Designing a nanobody against a phage ABA sandwich domain-containing protein

The target, a phage ABA sandwich domain-containing protein: MNDRELLELAAKAAGLDLRWNEFWKGMYRLSADKVKGEHWDANSLWNPLADDGDALRLAVKLNLIVGAYGSYASVGETYDKQKLAPDVAEFICWHHETRGDQCAALRRAITRAAAEIGKNMGAA

The starting nanobody, numbered sequentially rather than by an antibody scheme: EVQLVESGGGLVQAGGSLGLSCSASGLTSILALMGWYRQAPGKQREFVARISYKGITYYADTVKGRFTISRDNAKNTVYLQMNSLKPEDTAVYYCSSSDENFRTYWGQGTLVTVSS

The two are predicted to dock like this:
Amino acid sequence: MNDRELLELAAKAAGLDLRWNEFWKGMYRLSADKVKGEHWDANSLWNPLADDGDALRLAVKLNLIVGAYGSYASVGETYDKQKLAPDVAEFICWHHETRGDQCAALRRAITRAAAEIGKNMGAA
Amino acid sequence: EVQLVESGGGLVQAGGSLGLSCSASGLTSILALMGWYRQAPGKQREFVARISYKGITYYADTVKGRFTISRDNAKNTVYLQMNSLKPEDTAVYYCSSSDENFRTYWGQGTLVTVSS
């Protein structure tokens, strides 16, 4: 799944009214006044793969459990397997996938988890 | 009226590095987005990289890991550091920017030639 697909599905999971802008390659709010027609908001750029704040807010919005360890980061509905959560989903990003950037690895794990949620919202 | 002026283009051997810059003048508002496009002879203009006012970056797949975009908001200047250059990176590189309402401006372009 490429970055655009991840971001589109993650935005869907979070219930964000965002669209992909092909010129600047990103998720932006397309509105401002629906009566006046389409207006992009350039200050609305949303990218949890690249922005720590967007990633953190996404994880909070979706109630994700986040962990950052050694050579990888992981995100899921629950991190603590001792609570005996039988349907725990876990998404992993290894630091080498992000060239050793631990923040980028965690952001990617969060976005992958959100994208899977968004992907499954249309299955029912 | 907004003017964008690129500099730093030139001839470089494959495997080499080159830095581009683009300075904006005539601004009445902030440039929310700044970035680079390129156009090789006989090809369509293609996206290279962009950076938001907050510093959020995005790269074309063909340049990821080799190119780095940055900006200096105090100088209204965007930079493109190009490393590990390949002959297929040969193009005219255009600076582009947009204000908060997606009003878009273009520079005149700077030629980058990467020889084998």
């Amino acid at each position: 799944m490429n970055d655009r697909e991840l971001l589109e599905l993650a935005a869907k999971a979070a219930g964000l009214d965002l669209r992909w802008n092909e010129f600047w390659k990103g998720m932006y709010r397309l509105s401002a006044d629906k009566v006046k027609g389409e207006h992009w908001d350039a200050n609305s750029l949303w990218n949890p793969l690249a922005d720590d704040g967007d990633a953190l807010r996404l994880a909070v919005k979706l109630n994700l459990i986040v962990g950052a360890y050694g050579s990888y980061a992981s995100v899921g509905e629950t991190y603590d397997k001792q609570k005996l959560a039988p349907d725990v989903a876990e998404f992993i990003c290894w630091h080498h996938e992000t060239r050793g950037d631990q923040c980028a690895a965690l952001r990617r794990a969060i976005t992958r988890a959100a994208a899977e949620i968004g992907k499954n919202m249309g299955a029912a | 009226e907004v003017q964008l002026v690129e500099s730093g283009g030139g001839l470089v051997q494959a495997g080499g590095s080159l830095g581009l810059s683009c300075s904006a003048s005539g601004l009445t508002s902030i440039l929310a987005l700044m970035g680079w496009y390129r156009q090789a002879p006989g090809k369509q203009r293609e996206f290279v990289a962009r950076i938001s006012y907050k510093g959020i970056t995005y790269y074309a797949d063909t340049v990821k890991g080799r190119f780095t975009i940055s900006r200096d908001n105090a100088k209204n200047t965007v930079y493109l550091q190009m490393n590990s250059l390949k002959p297929e990176d040969t193009a005219v590189y255009y600076c582009s920017s947009s204000d908060e309402n997606f009003r878009t401006y273009w520079g005149q372009g700077t030629l980058v030639t990467v020889s084998s």

All structures here, and all verdicts on whether a mutation helps, harms or preserves binding, are computed rather than measured.

What happens when the nanobody receives p.Ile56Tyr and p.Phe102Trp together? Ile56, in CDR2, rests against target Leu45, Ala50 and Asp51, while Phe102, in CDR3, meets target Asn21, Trp24, Tyr28, Trp40, Asp41 and Ala42. Predicted binding is weaker, so the starting design remains the parent, the design to beat. No reliable complex emerges. Either larger ring might crowd its site.

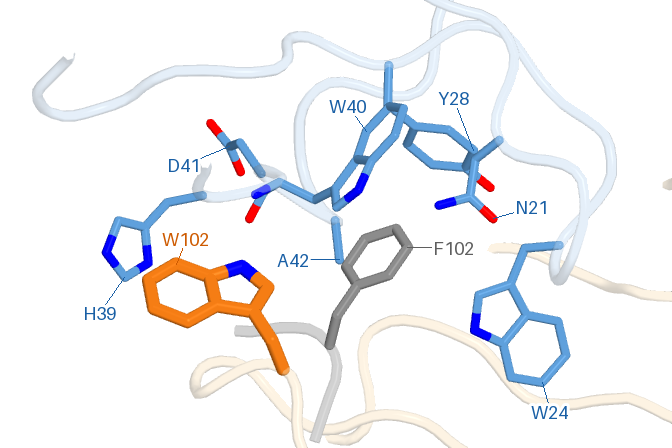
p.Phe102Trp overlaid on the parent's pose near target Trp24, Tyr28 and Trp40, with the old side chain gray, the new orange and target residues blue. Each close-up shows one of several predicted models, with close polar atoms joined by dashes; the description keeps to bonds found in a majority of the models.

How about p.Phe102Met with p.Thr104Asp, further along CDR3? Phe102 lies among those target aromatics, and Thr104 leans on target Phe23. This pair comes out ahead in the prediction and becomes the parent. Met102 keeps the old contacts except target Asp41, while Asp104 stays against target Phe23 and adds a hydrogen bond to target Trp24. Flexible methionine may fit well between the rings, and aspartate can accept a bond from tryptophan's ring NH, but the trial cannot divide the credit.

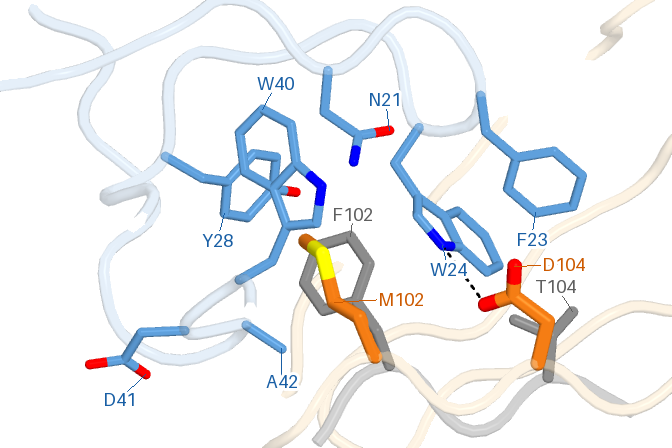
p.Phe102Met and p.Thr104Asp with target Phe23, Trp24, Tyr28 and Trp40.

What does p.Met34Tyr do in CDR1, where methionine only grazes target Trp24? The variant is predicted to bind much worse, and its placement is uncertain. This position usually points into a nanobody's core, so tyrosine may disturb the fold.

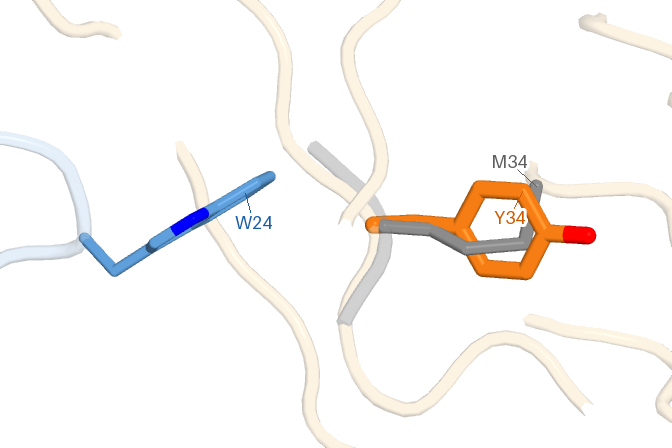
p.Met34Tyr overlaid on the parent's pose beside target Trp24.

Now consider p.Ile56Val and p.Tyr58Phe in CDR2. Ile56 touches target Leu45 and Asp51, and Tyr58 lies against target Lys25, so what follows from removing a methyl and a hydroxyl? The variant falls far behind in the prediction, with no dependable binding arrangement. Valine may fall short of its neighbours, or the hydroxyl may matter.

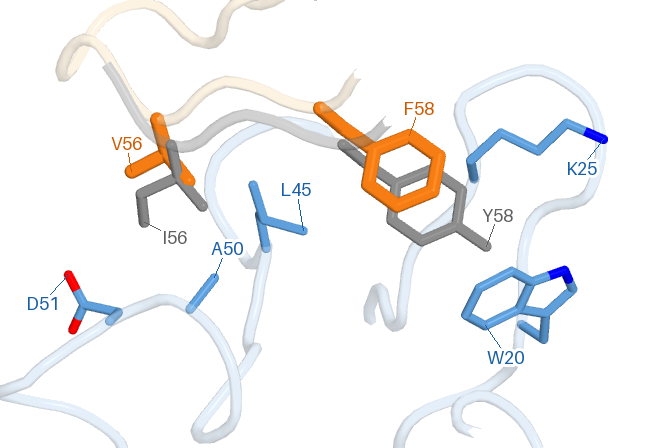
p.Ile56Val and p.Tyr58Phe with target Trp20, Lys25, Leu45 and Asp51.

Where do p.Leu33Val and p.Ser52Tyr lead? Leu33, in CDR1, nestles against target Trp24, Tyr28 and Ala42, and Ser52, in CDR2, brushes target Leu45. Predicted binding is much weaker, and the complex is unresolved. Valine could leave a gap by the target's rings, or tyrosine could lack room.

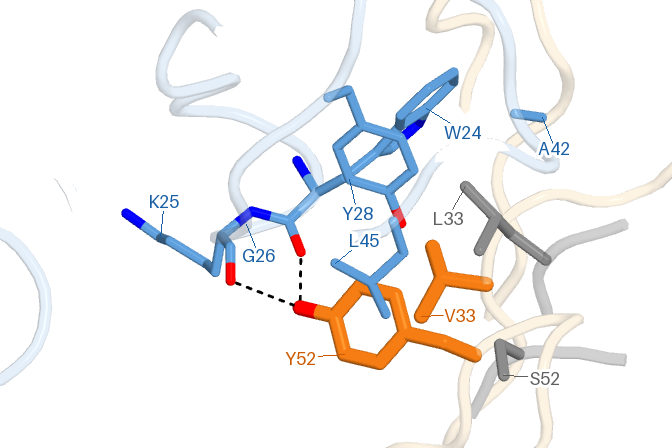
p.Leu33Val and p.Ser52Tyr with target Trp24, Tyr28, Ala42 and Leu45.

Does p.Tyr53Arg matter, given that this CDR2 tyrosine has no consistent contact with the target? It scores above the parent and is carried forward. Arg53 just reaches target Asn43, while the nanobody's Glu100 loses its hydrogen bond to that residue. These contacts hardly explain the gain, though a long, positive side chain may suit a polar edge with acidic target residues nearby.

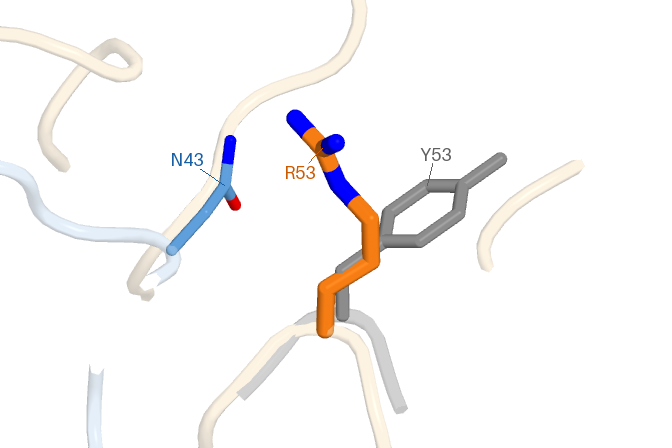
p.Tyr53Arg beside target Asn43.

Next comes p.Met102Ser. With methionine touching target Asn21, Trp24, Tyr28, Trp40 and Ala42, how does serine compare? It is predicted to bind far worse, and no trustworthy pose is found. A short, polar side chain probably leaves this aromatic hollow unfilled.

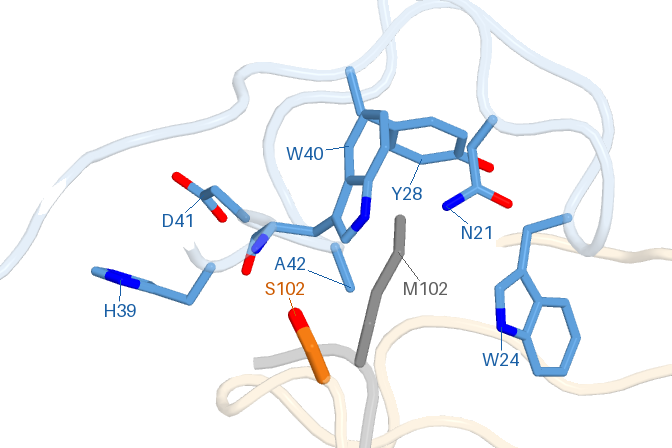
p.Met102Ser overlaid on the parent's pose among target Trp24, Tyr28 and Trp40.

What of p.Ser52Ala with p.Arg53Val, at positions that only skim target Leu45 and Asn43, respectively? The pair scores well below the parent. Ala52 still skims target Leu45, and Val53 has no lasting target contact. So small a change in contacts does not explain the drop, although losing arginine's charge or altering the loop's shape might.

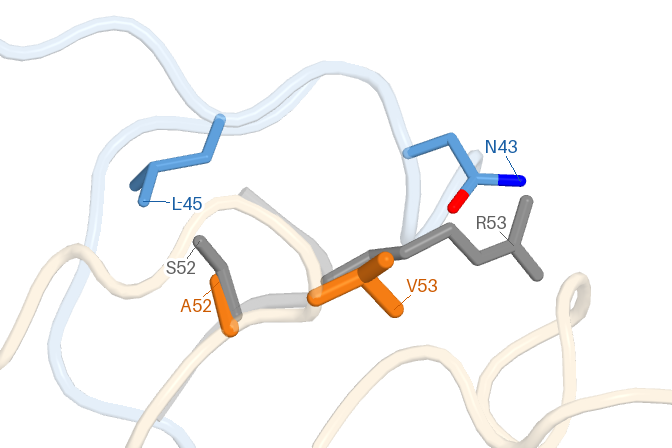
p.Ser52Ala and p.Arg53Val with target Asn43 and Leu45.

Suppose p.Ala32Gln accompanies p.Met102Val. Ala32, in CDR1, sits against target Ala42, and Met102 occupies the aromatic hollow, so what would you expect? Predicted binding is far weaker, with no convincing complex. Glutamine may be too large for its spot, or branched valine too short for the hollow.

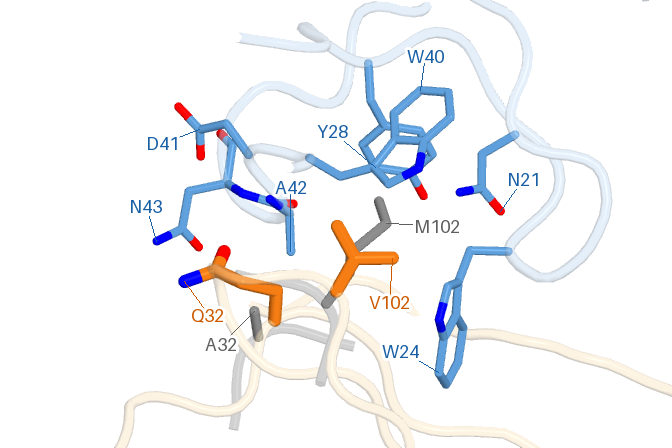
p.Ala32Gln and p.Met102Val overlaid on the parent's pose near target Trp24, Trp40 and Ala42.

And p.Ser97Asn, at a CDR3 serine that scarcely meets target Trp24? It comes out far behind in the prediction and cannot be placed reliably. So faint a contact offers little explanation, but the larger amide might distort the base of the loop.

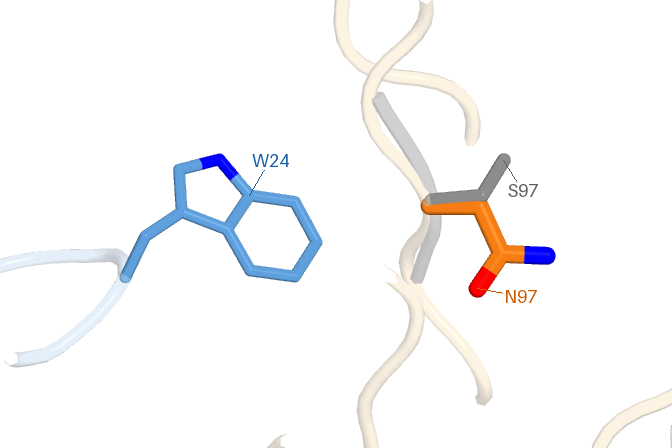
p.Ser97Asn overlaid on the parent's pose beside target Trp24.

How do p.Ala32Leu and p.Gly35Tyr fare in CDR1? Ala32 contacts target Ala42, and Gly35 lightly touches target Trp24. The variant is predicted to bind much worse, and its pose is in doubt. Both mutations add bulk where the target may need to approach closely, so either could be responsible.

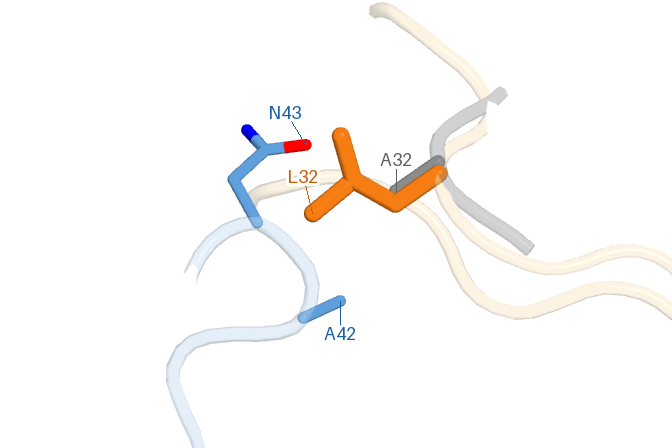
p.Ala32Leu overlaid on the parent's pose near target Ala42 and Asn43.

Ser96, at the start of CDR3, just grazes target Phe23 and Trp24. What does p.Ser96Phe bring? It scores far below the parent, without a credible complex. Aromatic rings can stack favorably, but this one may take space that the target's own rings need.

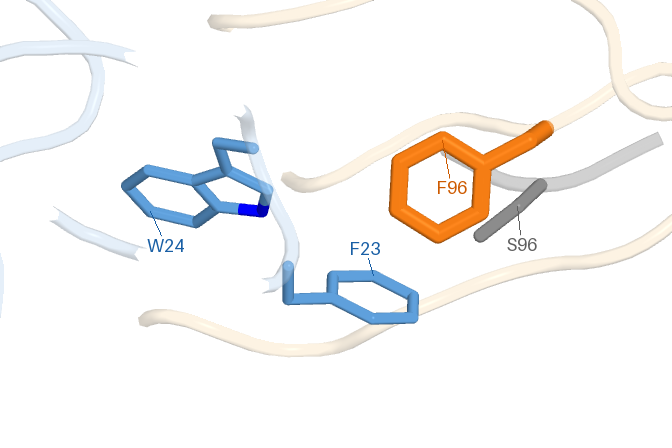
p.Ser96Phe with target Phe23 and Trp24.

Glu100, in CDR3, makes a backbone-to-backbone hydrogen bond with target Ala42. Does its side chain count, then, in p.Glu100Leu? Predicted binding is much weaker, and the partners find no settled arrangement. Leucine has the same backbone groups, which suggests that glutamate's own side chain matters, perhaps by shaping the loop.

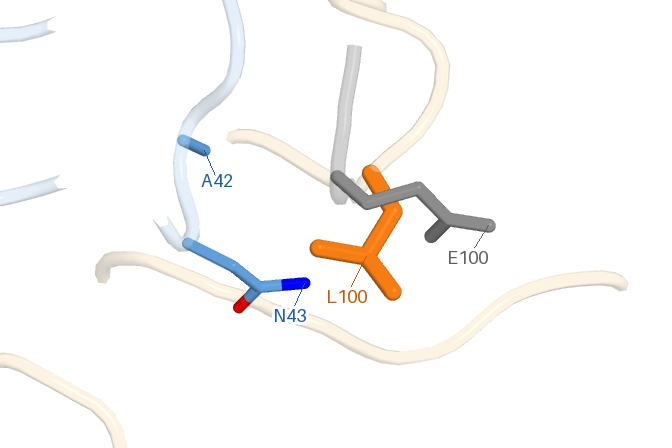
p.Glu100Leu overlaid on the parent's pose near target Ala42 and Asn43.

What about p.Glu100Asp, which keeps the charge and shortens the side chain at that link to target Ala42? This too comes out far behind in the prediction. Yet the backbone bond survives, Asp100 and the nanobody's Arg53 both gain hydrogen bonds to target Asn43, and framework Lys64 gains a salt bridge to target Asp3. The contacts do not explain the loss. Taken with leucine, it suggests that both length and polarity matter here.

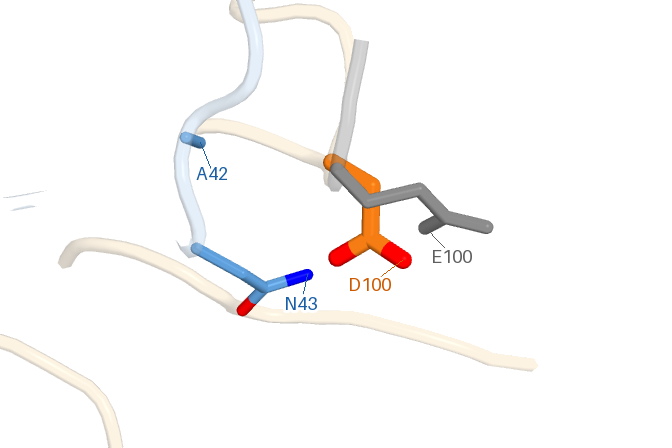
p.Glu100Asp with target Ala42 and Asn43.

Returning to Met34 and its faint contact with target Trp24, how does the similarly sized p.Met34Gln do? It scores far below the parent and yields no reliable pose. Since tyrosine also fared poorly, this probably buried position seems to need both methionine's shape and its nonpolar character.

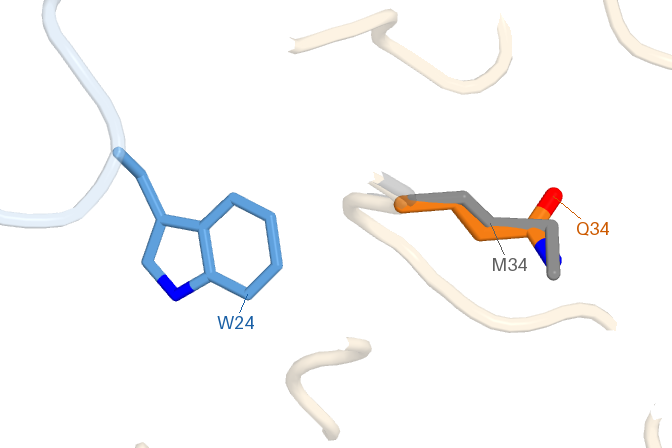
p.Met34Gln overlaid on the parent's pose beside target Trp24.

Met102 lies against target Trp24, Tyr28, Trp40 and their neighbours. What happens with p.Met102Lys, another long, flexible side chain? The variant is predicted to bind much worse, with an uncertain pose. Lysine has the reach, but burying its charge is probably costly. Together with serine, it points to a need for nonpolar bulk.

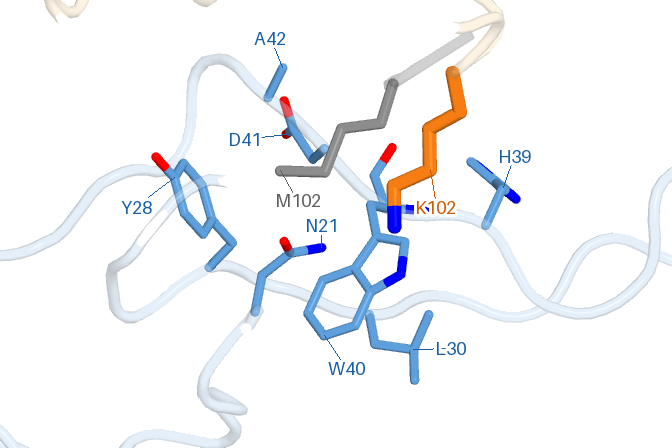
p.Met102Lys overlaid on the parent's pose near target Tyr28, Trp40 and Asp41.

Arg50, in CDR2, lies against target Trp24 and Lys25 and hydrogen-bonds to the backbone of both. What is the effect of p.Arg50Gln? Predicted binding is far weaker, and no dependable complex forms. Glutamine is shorter and neutral, and probably cannot engage the target's backbone carbonyls as arginine's broad, charged tip does.

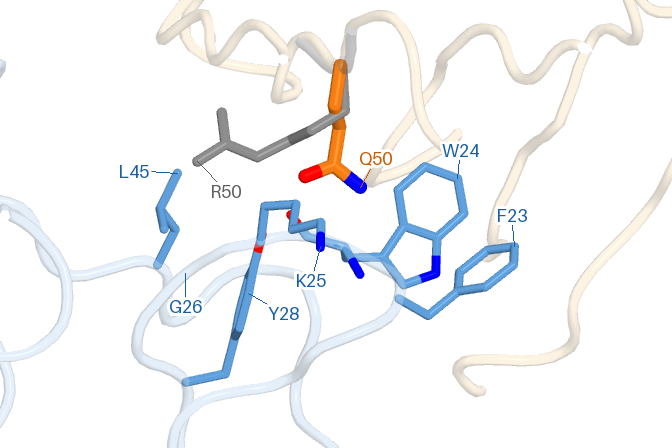
p.Arg50Gln with target Trp24, Lys25 and Leu45.

What follows from p.Ser98Ala, at a CDR3 serine resting against target Trp24? It comes out far ahead in the prediction and is kept. Ala98 touches the same ring. Ser98 hydrogen-bonded to that tryptophan in the starting design but no longer does in the parent, where Asp104 has taken up such a bond. A plausible reading is that alanine removes an unpartnered hydroxyl from a nonpolar contact.

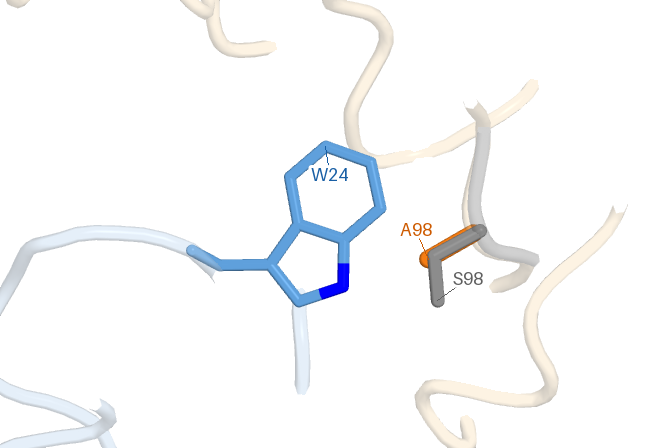
p.Ser98Ala beside target Trp24.

The best design overall carries p.Tyr53Arg, p.Ser98Ala, p.Phe102Met and p.Thr104Asp. Its modelled interface is confident, and it is predicted to bind far better than the starting nanobody.

Its sequence: EVQLVESGGGLVQAGGSLGLSCSASGLTSILALMGWYRQAPGKQREFVARISRKGITYYADTVKGRFTISRDNAKNTVYLQMNSLKPEDTAVYYCSSADENMRDYWGQGTLVTVSS

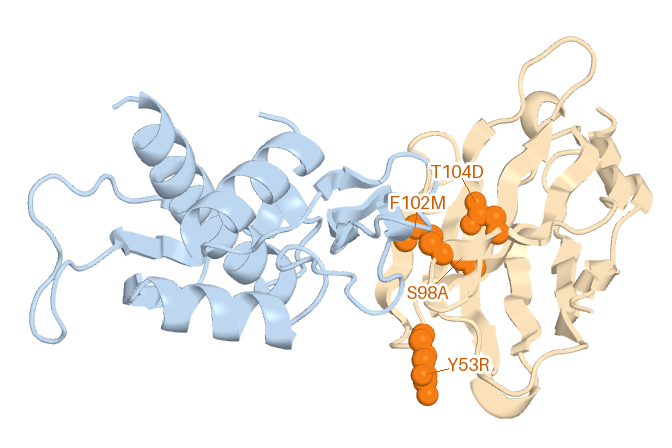
The final complex, with the target pale blue, the nanobody pale orange and side chains that differ from the start as orange spheres.

So what does this target want? The predictions favor a close fit around its exposed Phe23 and Trp24. The nanobody surrounds that tryptophan with Leu33, Arg50, Ser96, Ala98, Met102 and Asp104, while framework Tyr37 and Trp106 meet the phenylalanine. Position 98 does best small and nonpolar, and position 102 needs nonpolar reach toward target Tyr28 and Trp40, with methionine present in the best design. Hydrogen bonds anchor this packing: Arg50 to the backbone of target Trp24 and Lys25, Tyr37 to that of target Phe23, Glu100 to that of target Ala42, and Asp104 to target Trp24. Around the edges, the favored design has arginine at 53, Ile56 against target Leu45, Phe47 and Tyr58 against target Lys25, and Lys54 paired with target Asp51, though close to the like charge of target Arg57.

The predictions argue against serine or lysine at nanobody position 102, against larger side chains at 96 and 97, and for keeping Met34, Arg50 and Glu100. Bulk at 32, 35 and 52 and trimming at 33, 56 and 58 also look risky, though these were tried only in pairs. A faint contact need not mean spare room, and extra hydrogen bonds need not mean stronger predicted binding.